Target, a bacterial CpXC domain-containing protein (possibly a single domain of it): MINLAVILSNQTKKEVSVSIHENRTVNCPKCQHEQNITIWSSINAALNPDGRNKLFEGAINHFKCDKCQYESLIPVPLLYHDPDRKIAVHYFPPESMKKTEFLNQFDIYGKFIVANEVDFDVPEHLMDVHIVFNMNELVNYIIFREMLLEFHQQKQSKTDPGLN

Starting nanobody: QVQLQESGGGVVGPGGSLRLACAFSGRTSNLVYMAWFRQTPGEERDFVAAISWSDGSTSYGDFVEGRFTITRDNAKNTVNLQMNFLKPEDTADYYCAALLQYRPFLIFVYWGQGTQVTVSS

Co-folded model of the target and the binder:
């Protein structure tokens, strides 16, 4: 199910969260043509920079039939993680809100319930991540956070005048 | 503290066999996979084999071609990689990896220090 070969082939550093994807055989809902597709469950943008590019192009979890060209979004959860910028955001299909096992992951304030019993390090920005229910919201949140980082870096540079 | 300890590397002639072992120290409740990768200098790590901790299912890299077998030892929280019919191109550093799940879709990898396998003619 998880494609470990692709997940770990680019890792040269210490313990980090991984990109997760798998190949799945599906049938086109319009013409019944059978084809293999790659479904992503998480993207680590530092490990898989091409994943960010494909996401912004609309290619992640996008079905396009090889035979009849029918297109649709594949409605699966997707975690986006940029460890260098400490950006994490999770898309869930809106239908997830009808499932008890989904709701049980959150407290009344909409925060992920913290699992205190792990014996490995979890970076703080991954303990509770921003969630969205629309893929356009996912992309817009990433853009917003990247622009905020750039804005504050330039603001920091303007308030640190050179010596002389 | 999660730790991985590999052992069993060494030098062997072509067609020979080696058995690698990796001991996991940590809580198994979050452990979803253990795996072997290999690396030659200047290259990325190649997937060798993995075993699911939930159902014991296995997967292998294409180059394995039925020559290697990953198993787990239920009593010791270890995985073994039996490598048979070794070829010079199997020469590499072999790394054990543990995949730990914090929550759905958020998986962390921990690496061992590696063990060298040399297949010399």

At the starting site, the nanobody's CDR3 pairs its backbone with target Val16 and Val18 and reaches a largely hydrophobic surface that includes target Leu79, Phe120, Val122 and Leu126. CDR1 and the framework meet the target's N-terminal helix around Leu4 and Leu8, while binder Arg27 lies against target Glu117 and Asp119.

Numbering is sequential along each chain, not by an antibody scheme, and mutations are always in the binder. All structures and binding outcomes here are predictions, with no affinity measurements behind them.

## Variant 1: F108L

Looking at F108L, the predicted call is that it enhances binding. In CDR3, Phe108 touches target Val16, Ser17, Phe120, Val122, Pro123 and Leu126. Leucine keeps only Phe120 and Val122, and binder Val2 gains contact with Phe120. The smaller side chain may fit more comfortably despite touching less. This variant becomes the running best.

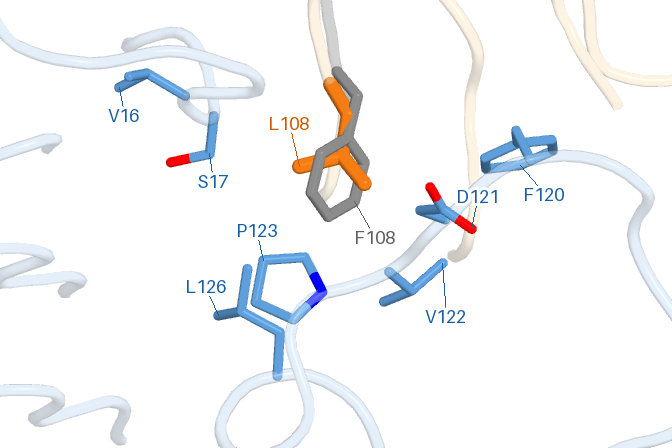
F108L near target Phe120 and Val122, with the old side chain gray, the new one orange and target residues blue. The close-ups each come from a single predicted structure, whose polar contacts are dashed; the text follows the consensus of the predictions, so the two can differ.

## Variant 2: L100M

According to the prediction, L100M makes the binder no better or worse at holding the target. Either side chain at this CDR3 position packs against target Phe120, suggesting that these similarly sized hydrophobic residues do the same job. Leu100 stays.

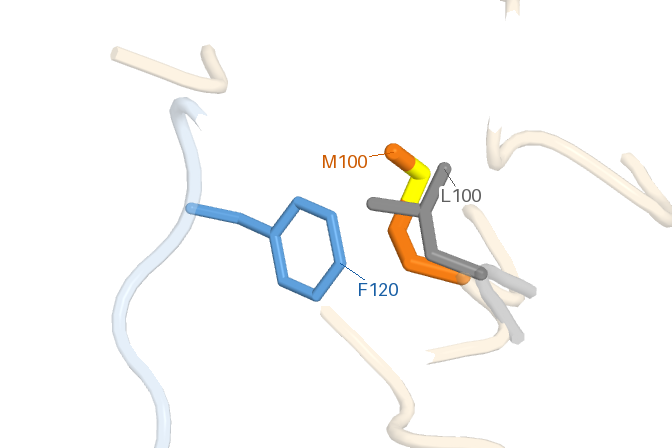
L100M beside target Phe120.

## Variant 3: R27F/L108I/Y110W

Once R27F/L108I/Y110W is in the sequence, affinity is expected to be far lower. In the running best, Arg27 in CDR1 hydrogen-bonds to target Glu117 and Asp119, while Leu108 and Tyr110 in CDR3 pack against target Phe120. The variant yields no reliable bound model, so new contacts cannot explain the drop. None of the mutations is kept.

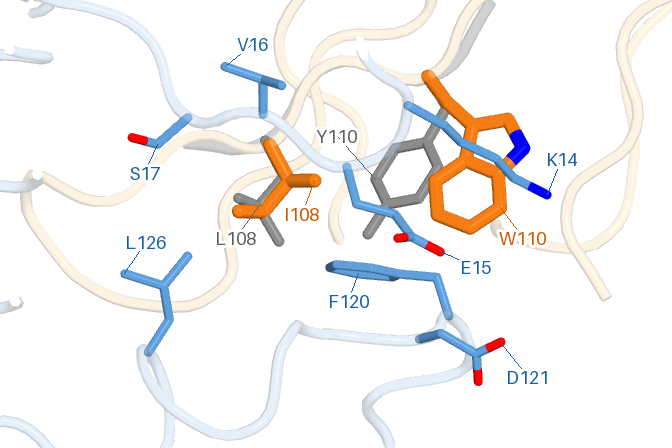
L108I and Y110W near target Glu15, Phe120 and Asp121.

## Variant 4: N30M/Q101Y/Y110W

With N30M/Q101Y/Y110W, the modelled association seems to deteriorate sharply. Met30 in CDR1 adds target Val118 to its Phe120 contact, and position 101 remains peripheral. Trp110 packs on target Glu15 and Phe120 but lacks tyrosine's hydrogen bond to the Asp121 backbone. Binder Arg103 also loses its bond to target Met127. These polar losses may outweigh the added packing, and the variant is dropped.

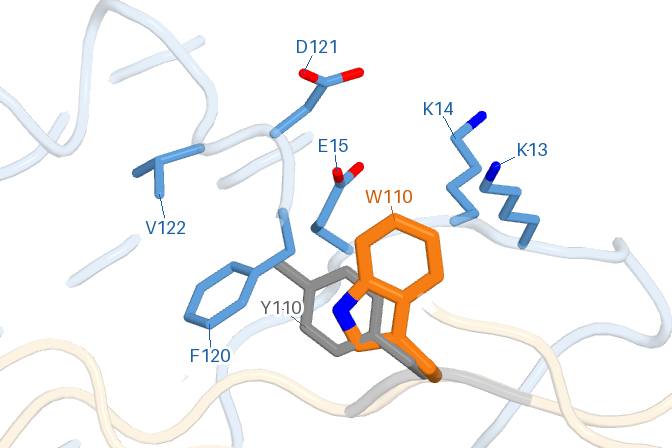
Y110W near target Glu15, Phe120 and Asp121.

## Variant 5: Y33S/Y102F/P104A

In the Y33S/Y102F/P104A variant, predicted recognition of the target is better. Ser33 in CDR1 retains tyrosine's contact with target Leu4. In CDR3, Phe102 keeps target Phe120 and Val122 and trades Val118 for Met127, while Ala104 grazes target His90, where proline had no stable contact. Shedding a hydroxyl at 102 may suit its nonpolar surroundings, but no mutation is tested alone. All three enter the running best.

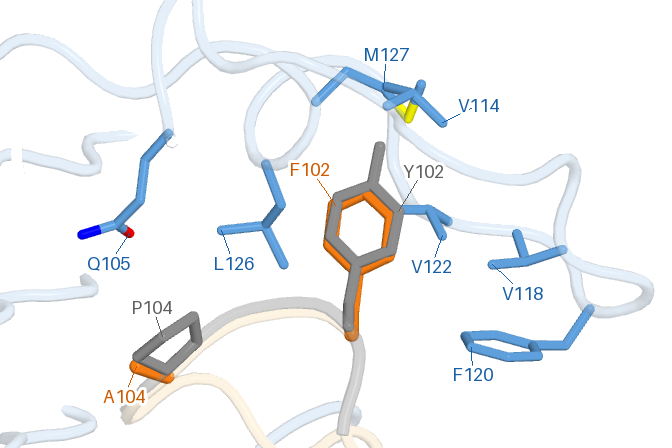
Y102F and P104A with target Phe120, Val122 and Met127.

## Variant 6: V32L/S52R/Q101E/A104E

For V32L/S52R/Q101E/A104E, the predicted call is enhanced binding. Val32 in CDR1 and Ser52 in CDR2 hardly reach target Leu4. Their longer replacements both pack against it, and Arg52 hydrogen-bonds to the backbone of target Ile2. The glutamates in CDR3 remain at the margin. A closer grip on the N-terminal region is a plausible explanation, though the credit cannot be divided. This variant becomes the running best.

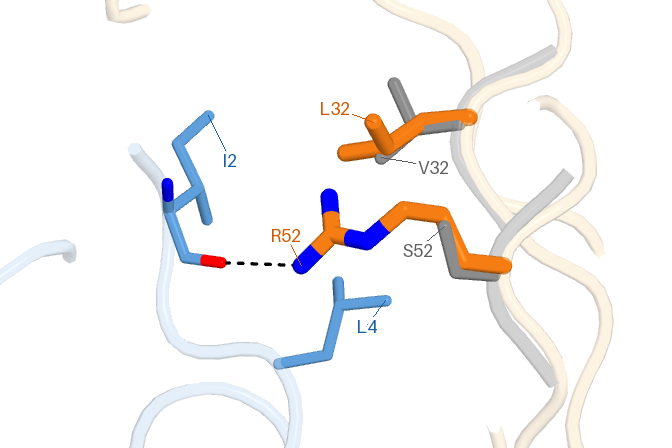
S52R and V32L beside target Ile2 and Leu4.

## Variant 7: R103W

The prediction has R103W making the binder worse at holding the target. Arg103 in CDR3 rests on target Phe112 and hydrogen-bonds to the backbone of Leu126 and Met127. Tryptophan packs more widely, adding target His90, Phe92, Phe106, Val129 and Ile131, and bonds to target Gln105. That apparently fails to replace arginine's hold on the backbone, so Arg103 stays.

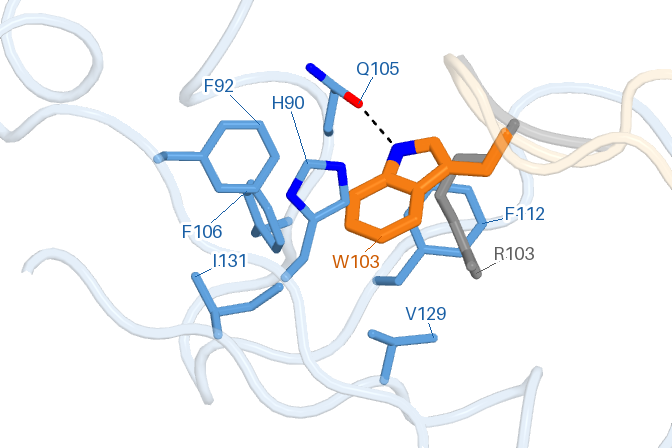
R103W among target His90, Phe92, Gln105 and Phe112.

## Variant 8: L32A/S59G/F102W/L106I

With L32A/S59G/F102W/L106I in the sequence, computed affinity is much lower. Ala32 loses target Leu4, and Gly59 in CDR2 loses target Ala5. Trp102 and Ile106 preserve their predecessors' packing. Trp102 also bonds to the backbone of target Leu126, while binder Arg103 loses its bonds there and at Met127, perhaps displaced by the larger ring. The running best is unchanged.

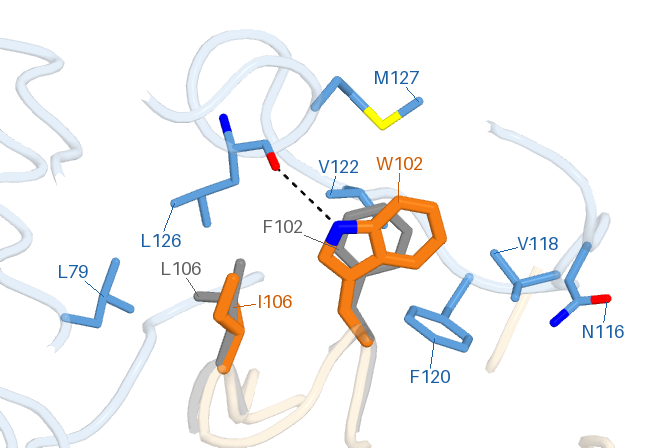
F102W and L106I near target Leu79, Phe120 and Leu126.

## Variant 9: L99S

With L99S, the predicted association deteriorates greatly. Leu99 in CDR3 packs against target Leu8, whereas serine only brushes target Ala5. The binder shifts, Ser33 leaves target Leu4, and framework Arg45 loses its backbone pairing with target Thr12. A small polar residue seems unable to supply the hydrophobic support that holds this region in place. Leu99 is retained.

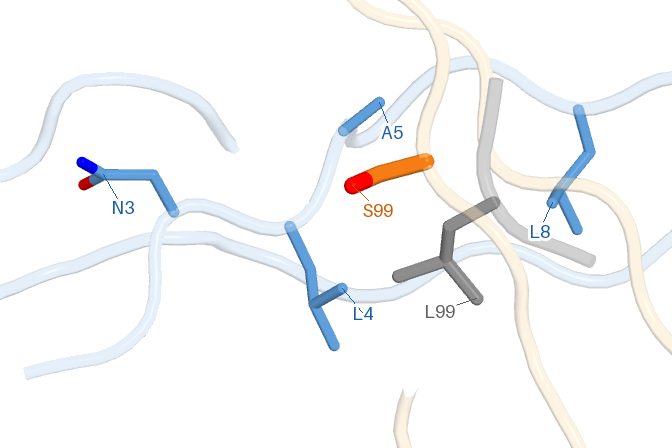
L99S near target Leu4, Ala5 and Leu8.

## Variant 10: R27T/L32G/F105I/V109I

In the R27T/L32G/F105I/V109I variant, modelled recognition is poorer. Thr27 still touches target Asp119 but loses the hydrogen bond, and Gly32 no longer reaches target Leu4. In CDR3, Ile105 exchanges target Ile20 for Leu79, while Ile109 keeps its pairing with target Val16 and packs more broadly. The CDR1 losses may dominate, though the effects are not separated. Nothing carries forward.

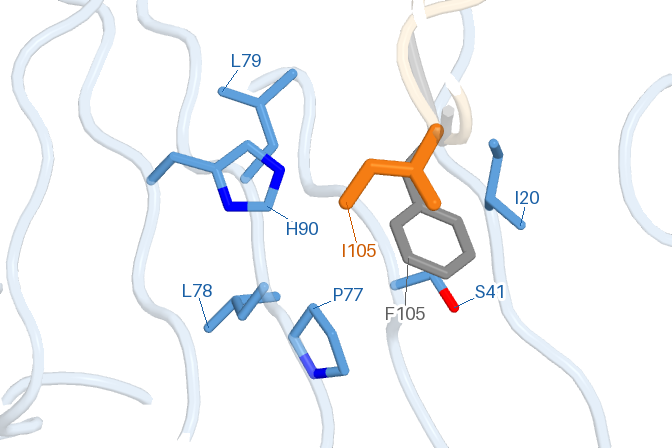
F105I among target Ile20, Ser41, Pro77, Leu79 and His90.

## Variant 11: L108F

Looking at L108F, the predicted call is greatly reduced binding. Leu108 sits against target Phe120 and Val122, and restoring phenylalanine leaves no dependable pose. The direction agrees with variant 1, consistent with a preference for less bulk. The starting design did accommodate the ring, however, so the severity may depend on the intervening mutations. Leu108 stays.

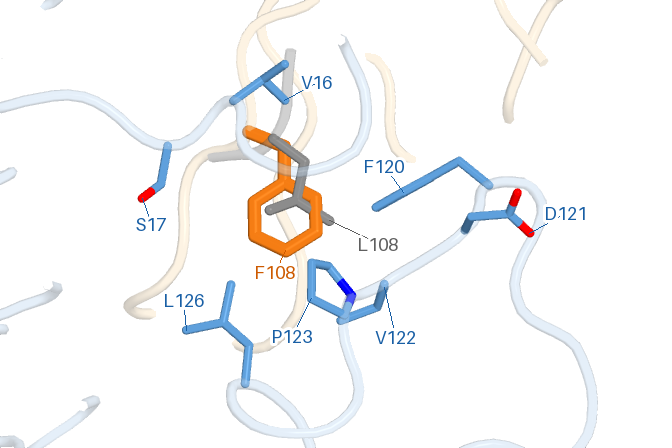
L108F near target Phe120, Val122 and Leu126.

## Variant 12: F102L/L106M/I107N/V109M

According to the prediction, F102L/L106M/I107N/V109M makes the binder far worse at holding the target. Leu102 keeps only target Val122, and Met106 trades target Leu126 for Val129. Asn107 and Met109 lose the backbone pairing with target Val18 and Val16, and binder contacts with target Leu4 and Ala5 weaken too. The CDR3 strand appears to peel away, and the variant is set aside.

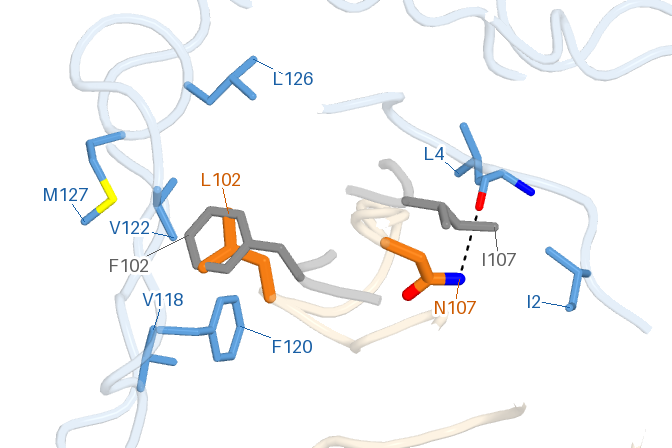
F102L and I107N with target Leu4, Phe120 and Val122.

## Variant 13: L106V

Once L106V is introduced, affinity is expected to be lower. Leu106 in CDR3 spans target Leu79 and Leu126, but valine reaches only Leu126. Binder Leu32 also loses target Leu4. Valine is probably too short to bridge these hydrophobic side chains, and Leu106 remains.

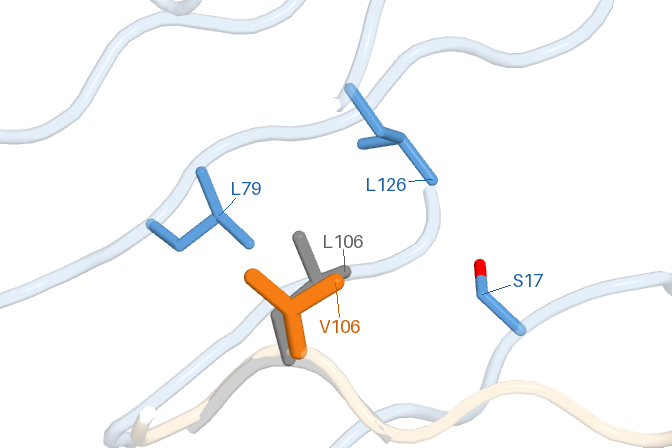
L106V with target Leu79 and Leu126.

## Variant 14: R52P/F105A/I107M/Y110I

With R52P/F105A/I107M/Y110I, the computed association seems to deteriorate substantially. Pro52 gives up target Ile2 and Leu4. Ala105 retains target Ser41 but loses Ile20, Pro77 and His90. Met107 preserves the pairing with target Val18, while Ile110 loses the bond to target Asp121 and scarcely meets Phe120. Losses at several separate sites likely add up, and the running best stands.

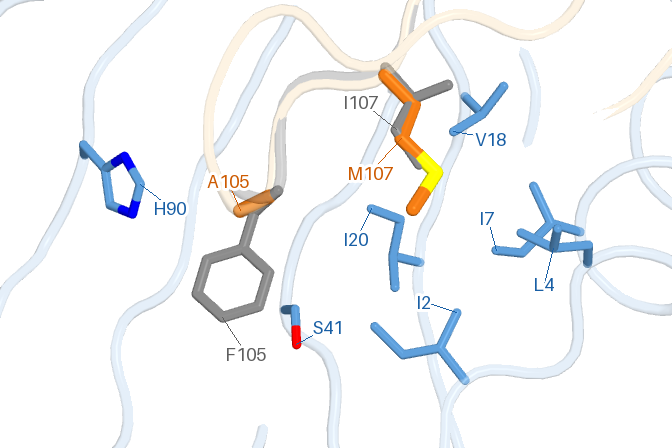
I107M and F105A near target Val18, Ile20, Ser41 and His90.

## Variant 15: G26L/L32A/L99M/L100A

In the G26L/L32A/L99M/L100A variant, predicted recognition is much poorer. Leu26 in CDR1 gains target Phe120, which Ala100 still touches. Met99 keeps target Leu8 and adds Leu4, but binder Ala32 and Ser33 lose Leu4, and framework contacts with target Gln11 and Thr12 disappear. The seating of the N-terminal region may be disturbed, although no single cause is isolated. These mutations are discarded.

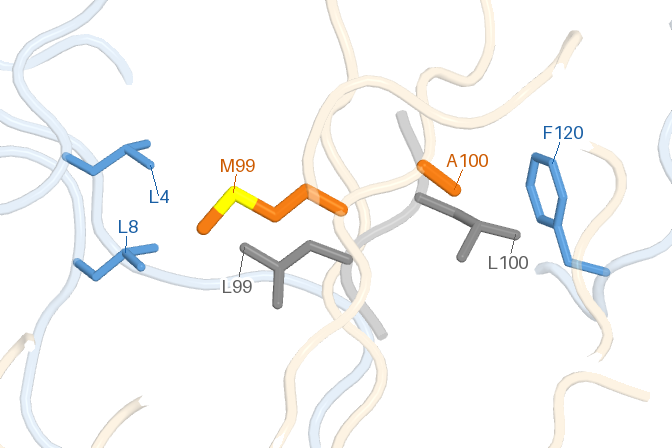
L99M and L100A with target Leu4, Leu8 and Phe120.

## Variant 16: R52K/F105Y/L106F

For R52K/F105Y/L106F, the predicted call is a large reduction in binding. Lys52 still touches target Leu4 but lacks the bond to Ile2. Tyr105 gains target Ile2 and loses Pro77 and His90, while Phe106 keeps target Leu79 and Leu126. Binder residues 32, 33 and 59 come away from the N-terminal helix, possibly because the bulkier CDR3 alters the fit. The variant is not kept.

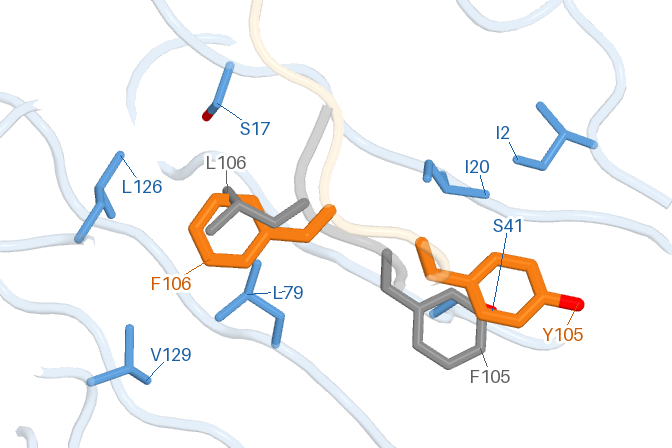
F105Y and L106F near target Ile2, Ile20, Leu79 and Leu126.

## Variant 17: L100Y/F102W/R103L/L108Q

The prediction has L100Y/F102W/R103L/L108Q making the binder much worse at holding the target. The original residues at 100, 102 and 108 surround target Phe120, and Arg103 bonds to the nearby target backbone. No credible complex emerges, so crowding, a buried polar glutamine and lost hydrogen bonds are only possible reasons. The running best is retained.

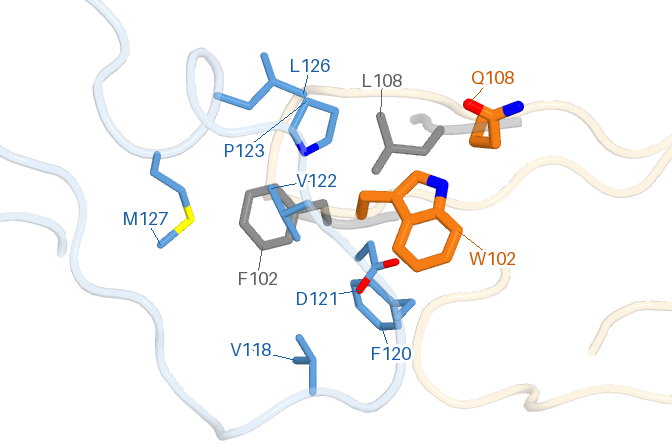
F102W and L108Q near target Phe120, Val122 and Met127.

## Final design and site preferences

The overall best is variant 6, which carries V32L/Y33S/S52R/Q101E/Y102F/A104E/F108L in accumulated mutations, with Glu104 replacing the original proline. It has a confidently modelled interface and is predicted to bind far better than the starting nanobody.

Final sequence: QVQLQESGGGVVGPGGSLRLACAFSGRTSNLLSMAWFRQTPGEERDFVAAIRWSDGSTSYGDFVEGRFTITRDNAKNTVNLQMNFLKPEDTADYYCAALLEFREFLILVYWGQGTQVTVSS

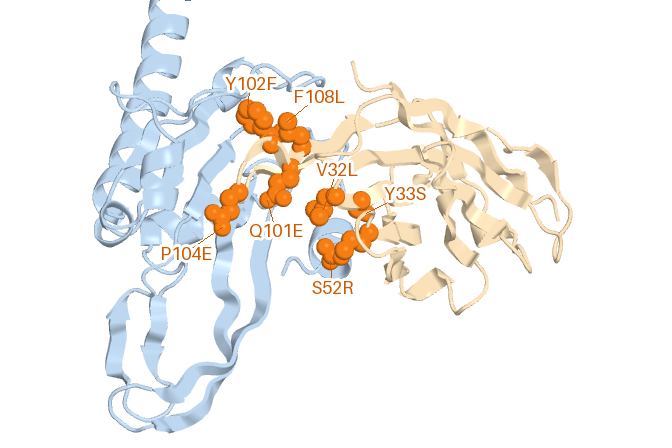
The final complex, with the target pale blue, the binder pale orange and side chains that differ from the start as orange spheres.

The predictions favor a CDR3 that pairs with target Val16 and Val18 through binder Ile107 and Val109, flanked by well-fitted hydrophobic side chains. Single mutations give the firmest guidance: leucine at 99 against target Leu8, leucine at 106 between target Leu79 and Leu126, leucine over phenylalanine at 108, and arginine at 103 for the backbone of target Leu126 and Met127. Position 100 accepts leucine or methionine against target Phe120.

Combined mutations more tentatively support phenylalanine at binder 102 and 105, Tyr110 for its bond to target Asp121, and Leu32 and Arg52 around target Leu4. The models argue against shrinking 99 or 106, breaking the strand pairing, or exchanging bonds to the target backbone for aromatic bulk. On this target, more contact does not necessarily mean better predicted binding.